# Engineering an antibody Fv against a HicB family antitoxin

The target is a type II toxin-antitoxin system HicB family antitoxin from Hyphomicrobiales.

Target sequence: MSDWTYGIAIGREGLDYVVSVRDLPEVVTSGSNLQEALDLAADAIEVAVAGRMDDDMALPRPSPLQEGEHAILLSAPIAAKASVYSAWKTAGLTKTELARRLNRNEAEIRRLLNPRHGTKLDQLDEAARALGGRLSVTFEEQ

Starting Fv: VH: QVQLVQSGAEVKKPGASVKVSCKASGYTFTNYVIHWVRQAPGQGLEWMGYIIPKSGITKYNEKFKGKATMTSDTSASTAYMELSSLRSDDTAVYYCARSHRGFYYGLAYWGQGTTVTVSS VL: DIVMTQSPSTLSASVGDRVTITCKASQSIKKRLAWYQQKPGKAPKLLISDASTLQSGVPSRFSGSGSGTEFTLTISSLQPDDFATYFCQQWYGTPLTFGQGTKLEIK

Backbone model:
């Protein structure tokens, strides 16, 4: 299982199924039934993660799931971006310094760290290695 | 039933500040995001940013960073937007708006708009 | 920023006409697009969310379609109340952006 799995709690407010996400307090959504709330939560989580990256904010790994929570996994492209972004934030480098390590310009680094830009997996892996890490991929059977 | 009621029109001189209010009713204020949108005379719509009342988290369009400050008072179910160091090109109608559900930015509910006029 | 381009900028039509307004995104926004109607002196009114979902209280002559980068708003039989300015808006990424607007005028 990817370590970008968020635990969500679903509560009731009248007829609404209200979503809470402990690790992303900015997620504010609800649905008219459980499946709609889960679908809206998945979309809202991706928006929130991308928003933190856009705003140059810290993006810590999700906490372990708690009993009674639903699991929402980031999609693989966003999870890979989040992994590199989180490692970059932890390293404390400027974008210019990371660009130097990768022998690239700052505009290329801005695209690499952009959650909505299609970055090839080998480029993300190269960046992970330059940050002292390694991307790993697992297939989880349902 | 969902209503957003904004404060009245303002006429200001350059260099002044203005604080526009947006009072929400008919829903749980902390469960939804409040957006601010401006429209200069004869112009299109420009998204200024949002505030999440539950957490106080804000996101600004880069164009308005340093110009606009968004806050909320959850006990009063009211969002605010303050515009500082006003200039004549800040003359516009300012709307608050709420999405239909959560983070989805189809803006289903709009305030009536607050006209801010900046003239020397 | 995701640029939203509407066409045409102005559209002249008669009551009863079928009209189509196009909105193009500078990158894929999947179906994360809304359409608004605005009359002078009034706040915008949400017509369509998620590219094709008609909002409650909006007449069935309004419809939306598209995904990815190209979207259309169609009014199947134009009524007098439909002469207004129409905006598309993406909510795929921040900053949220609107098209420049399409003014629908009586011929």
């Amino acid at each position: 299982m990817s370590d970008w799995t968020y635990g969500i709690a679903i509560g009731r407010e009248g007829l609404d199924y209200v979503v809470s996400v402990r690790d992303l307090p900015e997620v504010v959504t609800s649905g008219s039934n459980l499946q709609e709330a889960l679908d809206l939560a998945a979309d809202a989580i991706e928006v929130a993660v991308a928003g933190r990256m856009d705003d140059d904010m810290a993006l810590p790994r999700p906490s372990p799931l708690q009993e009674g929570e639903h699991a929402i996994l980031l999609s693989a492209p966003i999870a890979a971006k989040a992994s590199v972004y989180s490692a970059w934030k932890t390293a404390g480098l400027t974008k210019t310094e990371l660009a130097r390590r990768l022998n690239r310009n700052e505009a290329e680094i801005r695209r690499l760290l952009n959650p909505r830009h299609g970055t090839k997996l080998d480029q993300l892996d190269e960046a992970a290695r330059a940050l002292g890490g390694r991307l790993s991929v697992t297939f989880e059977e349902q | 039933q969902v209503q957003l009621v904004q404060s009245g029109a303002e006429v200001k001189k350059p260099g002044a500040s203005v604080k526009v209010s947006c009072k929400a009713s008919g829903y749980t204020f902390t469960n939804y995001v409040i957006h601010w949108v401006r429209q200069a005379p004869g112009q299109g719509l420009e998204w200024m940013g949002y505030i999440i009342p539950k957490s106080g988290i804000t996101k600004y369009n880069e164009k308005f960073k340093g110009k606009a400050t968004m806050t909320s008072d959850t006990s009063a179910s009211t969002a605010y937007m303050e515009l500082s160091s006003l200039r004549s090109d800040d003359t516009a109608v300012y709307y608050c708006a709420r999405s239909h559900r959560g983070f989805y930015y189809g803006l289903a509910y709009w305030g009536q708009g607050t006209t801010v006029t900046v003239s020397s | 920023d995701i640029v939203m381009t509407q066409s045409p900028s102005t559209l002249s039509a008669s009551v009863g006409d079928r009209v189509t307004i196009t909105c193009k995104a500078s990158q894929s926004i999947k179906k994360r697009l809304a359409w608004y109607q605005q009359k002078p002196g009034k706040a915008p009114k949400l017509l369509i969310s998620d590219a094709s979902t008609l909002q409650s209280g909006v007449p069935s002559r309004f419809s939306g379609s598209g995904s990815g980068t190209e979207f259309t708003l169609t009014i199947s039989s134009l009524q007098p109340d439909d002469f207004a300015t129409y905006f598309c808006q993406q909510w795929y990424g921040t900053p949220l952006t609107f098209g420049q607007g399409t003014k629908l005028e009586i011929k």

All structures and binding effects here are computed predictions, and none should be taken as an experimental measurement.

## HC CDR3 and target V28

The first step is F to Q at position 103 of the binder's heavy chain (HC; the light chain is LC, and each is numbered sequentially). This variant is predicted to be far better able to bind the target.

The starting Fv cannot be placed on the target reliably, so there are no old contacts to compare. HC Q103 hydrogen bonds to the backbone of target E26 and V28, rests against V28, and pairs its own backbone with that residue's. An exposed stretch of backbone plausibly suits an amide better than a phenyl ring. This design becomes the parent, on which steps are built until one improves on it.

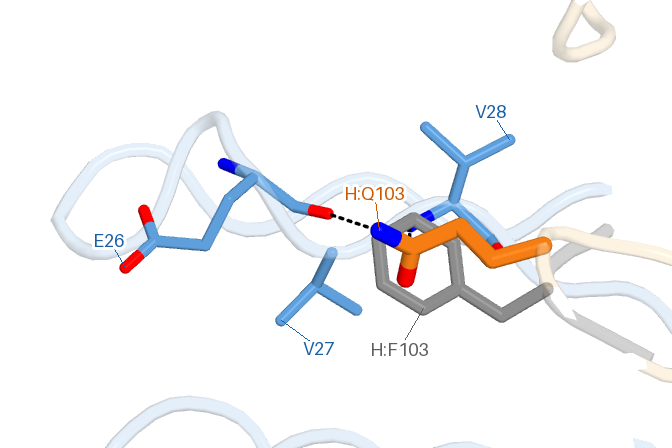
F to Q at HC position 103 near target E26, V27 and V28, with the old binder laid onto the new pose (old side chain gray, new orange, target residues blue). Here and below, any dashes link polar atoms that lie close in one sampled model; the text goes by what most predictions agree on, which may be fewer bonds.

## LC CDR3 and target D55

The next step combines T to S at LC position 94 with P to R at LC position 95. For this binder, the pair is predicted to help binding.

Neither old residue holds a consistent contact. Now LC S94 grazes target V47 and G51, and LC R95 forms a salt bridge with target D55. The charge pair is an attractive explanation, but removing a proline may also free the loop, and neither substitution is tested alone. Both join the parent.

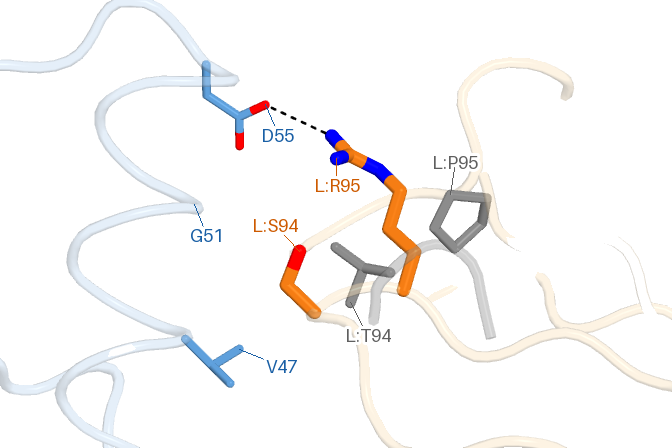
T to S at LC position 94 and P to R at LC position 95 near target V47, G51 and D55, with the old binder laid onto the new pose.

## The CDR2 loops and HC position 101

With I to T at HC position 52 and R to M at HC position 101, the modelled affinity falls sharply.

HC I52 lies against target E26 and V28, whereas the smaller threonine keeps only V28. HC R101 makes a salt bridge with target D16, backbone hydrogen bonds with T29 and S30, and a contact with S32. Methionine trades all that for a contact with target L40. Lost packing and lost charge could each be responsible, and the parent is kept.

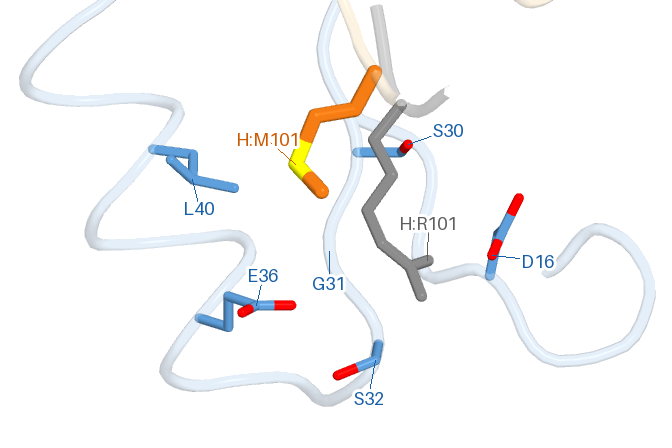
R to M at HC position 101, with target D16, S30, S32, E36 and L40.

Next is T to S at LC position 53. With it in place, the Fv is expected to bind about the same. Neither residue engages the target steadily, so the missing methyl group probably has nothing to disturb. The substitution is not carried forward.

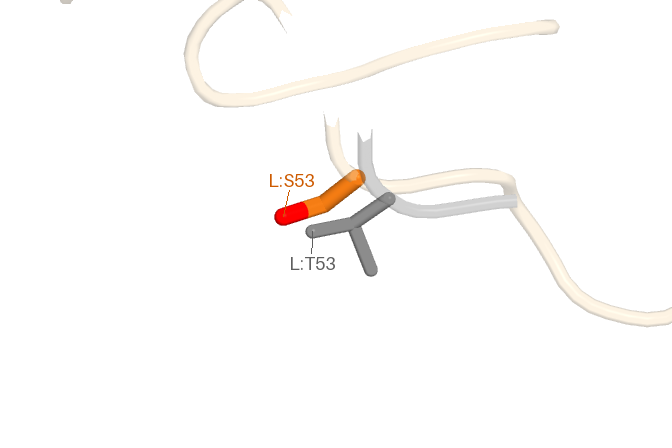
T to S at LC position 53, with no target residue near enough to draw.

After S to A at HC position 55 and R to K at HC position 101, computed binding is about the same.

HC position 55 only brushes target P25 either way. HC K101 keeps the backbone hydrogen bonds to target T29 and S30, moves the salt bridge from D16 to E36, and leans on L40 instead of S32. One acidic partner seems able to stand in for the other here. The parent stays as it is.

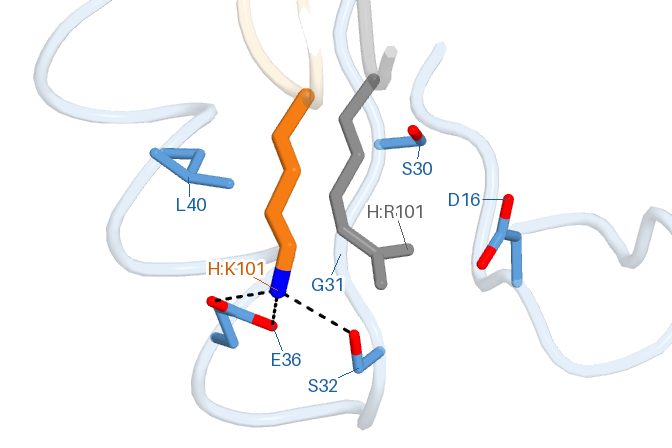
R to K at HC position 101, with target D16, S30, S32, E36 and L40.

The following step is I to K at HC position 57, and its predicted effect is strongly unfavorable for binding.

Isoleucine covers target P25 and E26, while lysine retains only P25 and forms no salt bridge with the nearby glutamate. Since this is a lone substitution, it suggests that branched, nonpolar packing matters more at this spot than a complementary charge. HC I57 stays.

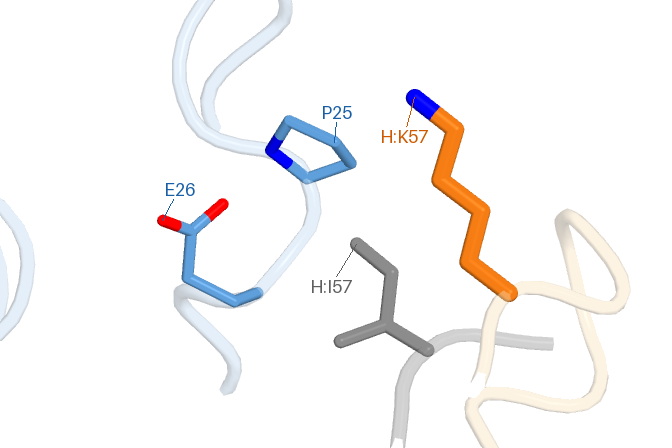
I to K at HC position 57, beside target P25 and E26.

## HC CDR3 and CDR1 near target D16 and V18

The variant with R to K at HC position 101 and Q to S at HC position 103 is predicted to be better able to bind the target.

HC K101 keeps the salt bridge to target D16 and also lies against it, but gives up arginine's contacts with T29, S30 and S32. HC S103 loses glutamine's hydrogen bonds and has no lasting partner. Elsewhere, HC K59 settles against target D55, HC Y104 against target V28 and LC I2 against target R116, while HC Y105 leaves target L40.

Local contacts alone do not explain the gain, which may come from a shift in how the whole Fv sits. Both substitutions enter the parent, with the credit belonging to the pair.

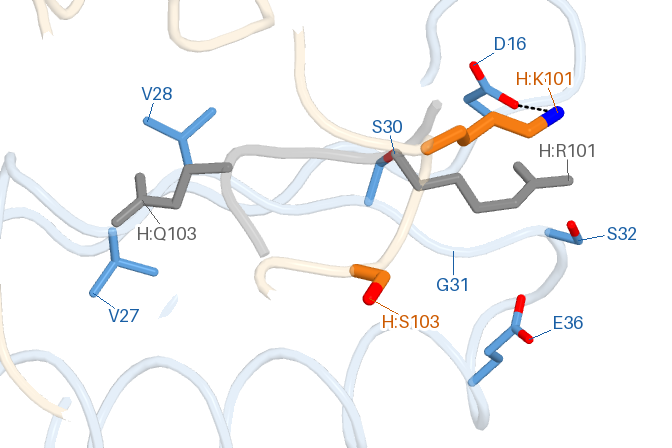
R to K at HC position 101 and Q to S at HC position 103, with target D16, V28, S30, S32 and E36.

Next come N to Y at HC position 31 and K to R at HC position 101. For this binder, they are predicted to hinder binding severely.

HC Y31 keeps asparagine's contact with target V18 and adds E13. The restored arginine, however, loses target D16 and merely skims V28, T29, S30, E36 and L40. HC S103 gains a backbone hydrogen bond with target V28, but HC Y105 loses its hydrogen bond to target D43, and the packing just gained by HC K59 and Y104 disappears. Arginine served in earlier parents, so the cause may be its new context, the bulky tyrosine, or both. Neither is kept.

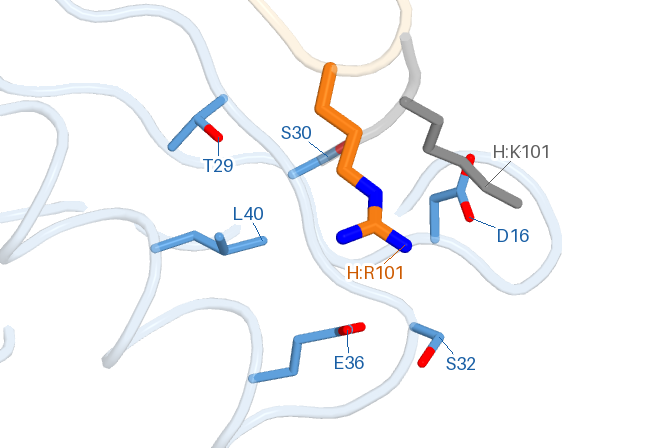
K to R at HC position 101, with target D16, T29, S30, E36 and L40.

## LC CDR1 and target R116

With Q to E at LC position 27, the predicted affinity stays roughly where it was.

Glutamine hydrogen bonds to target N114 and R116 and lies along R116. Glutamate preserves the N114 bond and the packing, and makes a salt bridge with R116. HC Y105 regains target L40, but HC K59, K101 and Y104 lose their packing against target D55, D16 and V28, respectively. The changes may cancel, or a salt bridge may add little over a hydrogen bond here. The parent keeps LC Q27.

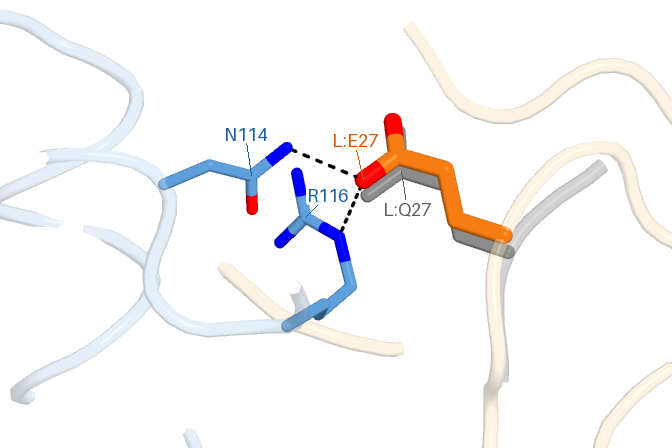
Q to E at LC position 27, beside target N114 and R116.

## HC contacts around target V28 and the helix

This step pairs G to K at HC position 102 with Y to R at HC position 104. With both in place, the Fv is expected to bind much as before.

Glycine only lightly touches target S30 and L40, whereas lysine reaches E36 and forms a salt bridge. At HC position 104, arginine keeps tyrosine's contact with target A44 and exchanges V28 for V47, its long side chain perhaps replacing some of the ring's packing. HC K59 again loses its packing against target D55. The extra charges bring no net benefit and are not adopted.

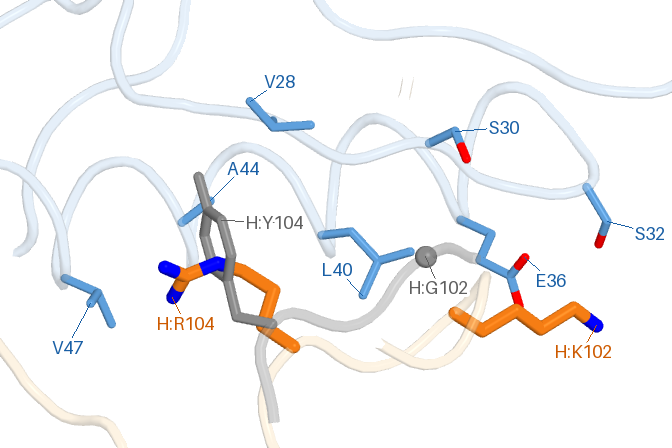
G to K at HC position 102 and Y to R at HC position 104, with target V28, E36, L40, A44 and V47.

After I to M at HC position 52, modelled binding is much weaker.

Methionine keeps target E26 and V28 and even adds P25, but its surroundings rearrange. HC V33 comes off target V28, and HC K59 and K101 lose their packing against target D55 and D16. New contacts, from HC Y32 to target S30 and from HC K101 to target E36 and L40, apparently do not compensate. Isoleucine's compact, nonpolar shape may be what seats this region, which would also fit the earlier threonine variant. HC I52 stays.

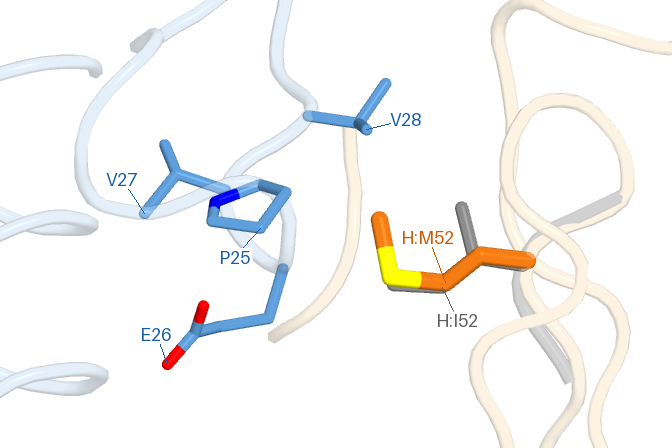
I to M at HC position 52, with target P25, E26, V27 and V28.

## The CDR3 loops along target D43 to D55

The next step is S to K at LC position 94, and its computed effect is unfavorable for binding.

In the current parent, LC S94 nestles against target G51 and hydrogen bonds to D55. Lysine instead lies against target D54 and bonds to its backbone. A glycine in a helix allows a close approach, which probably suits a small polar partner. HC K59, K101 and Y104 also lose packing, although the same losses are tolerated in the LC E27 variant. The serine is retained.

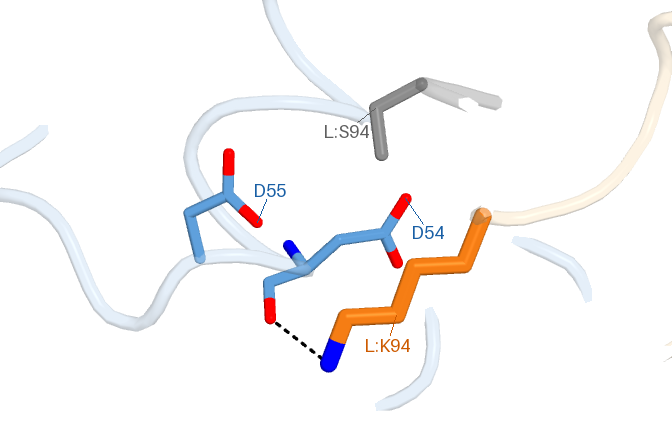
S to K at LC position 94 near target D54 and D55, with the old binder laid onto the new pose.

The variant with W to Y at LC position 91 and S to G at LC position 94 is predicted to be less able to bind the target.

Tyrosine loses tryptophan's faint contact with target V47. Glycine gives up target G51 and the D55 hydrogen bond, and only grazes V47. The HC shifts as well: K101 moves from target D16 to E36, S103 bonds to target V28, Y104 reaches target A48, and K59 loosens against target D55. Losing the serine hydroxyl would fit the previous step, but the tryptophan could also matter. The parent is unchanged.

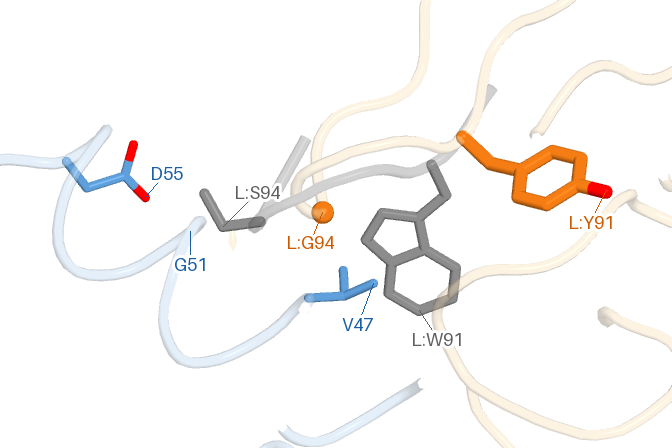
W to Y at LC position 91 and S to G at LC position 94, with target V47, G51 and D55.

Then come Y to K at HC position 105 and Y to L at LC position 92. For this binder, the combination is expected to hinder binding.

HC Y105 hydrogen bonds to target D43, while lysine makes no salt bridge there and just brushes L40. LC Y92 spans target V47, A50 and R116, of which leucine holds only R116. HC K101 swaps target D16 for S32 and E36, HC S103 bonds to target V28, and HC K59 loses packing against target D55. Both rings appear to hold the helix, though their contributions cannot be separated. Both tyrosines stay.

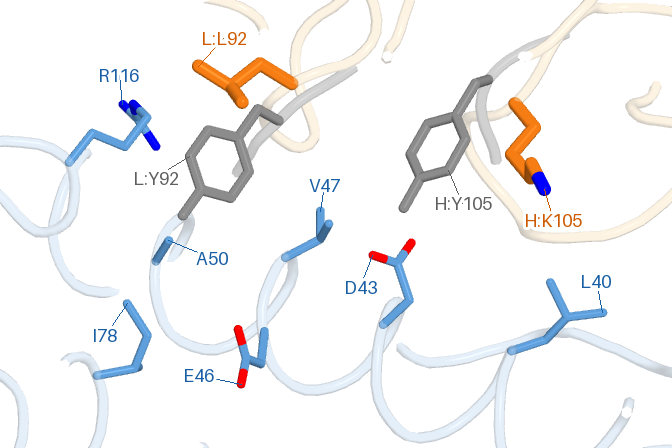
Y to K at HC position 105 and Y to L at LC position 92, with target L40, D43, V47, A50 and R116.

## The whole interface

The best design carries HC K101, HC S103, LC S94 and LC R95. It is predicted to bind far better than the starting Fv, with moderate confidence in the modelled interface.

Final Fv: VH: QVQLVQSGAEVKKPGASVKVSCKASGYTFTNYVIHWVRQAPGQGLEWMGYIIPKSGITKYNEKFKGKATMTSDTSASTAYMELSSLRSDDTAVYYCARSHKGSYYGLAYWGQGTTVTVSS VL: DIVMTQSPSTLSASVGDRVTITCKASQSIKKRLAWYQQKPGKAPKLLISDASTLQSGVPSRFSGSGSGTEFTLTISSLQPDDFATYFCQQWYGSRLTFGQGTKLEIK

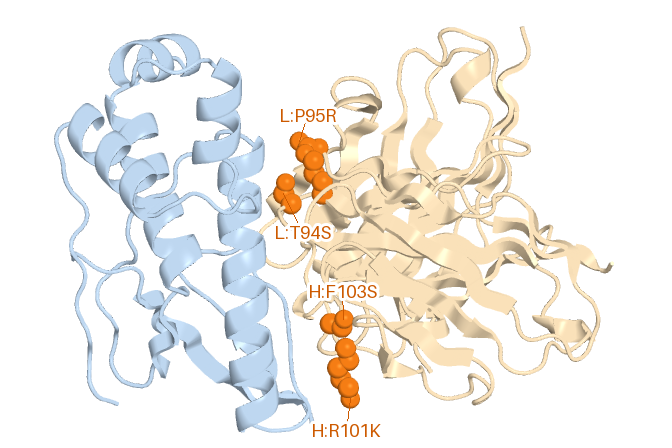
The final complex, with the target pale blue, the binder pale orange and side chains that differ from the start as orange spheres.

The predictions favor positive side chains placed to reach the target's acids: HC K101 at target D16, HC K59 and LC R95 at target D55, LC K30 at target E46, and LC R32 at target D43 and E46. Of these, HC K59, LC K30 and LC R32 are never varied, so their roles rest on contacts alone.

The clearest preference is for isoleucine at HC positions 52 and 57, over target P25, E26 and V28. Along the helix, the models favor a small hydrogen-bonding residue at LC position 94 and, on joint evidence, tyrosines at HC position 105 and LC position 92. At HC position 103 they favor a polar residue over phenylalanine: glutamine, or serine together with HC K101.

They argue against reshaping the two isoleucines, and against introducing lysine merely because an acid is nearby, especially where it displaces close packing or a hydrogen bond. Extra salt bridges to target E36 or R116 come with no predicted net gain.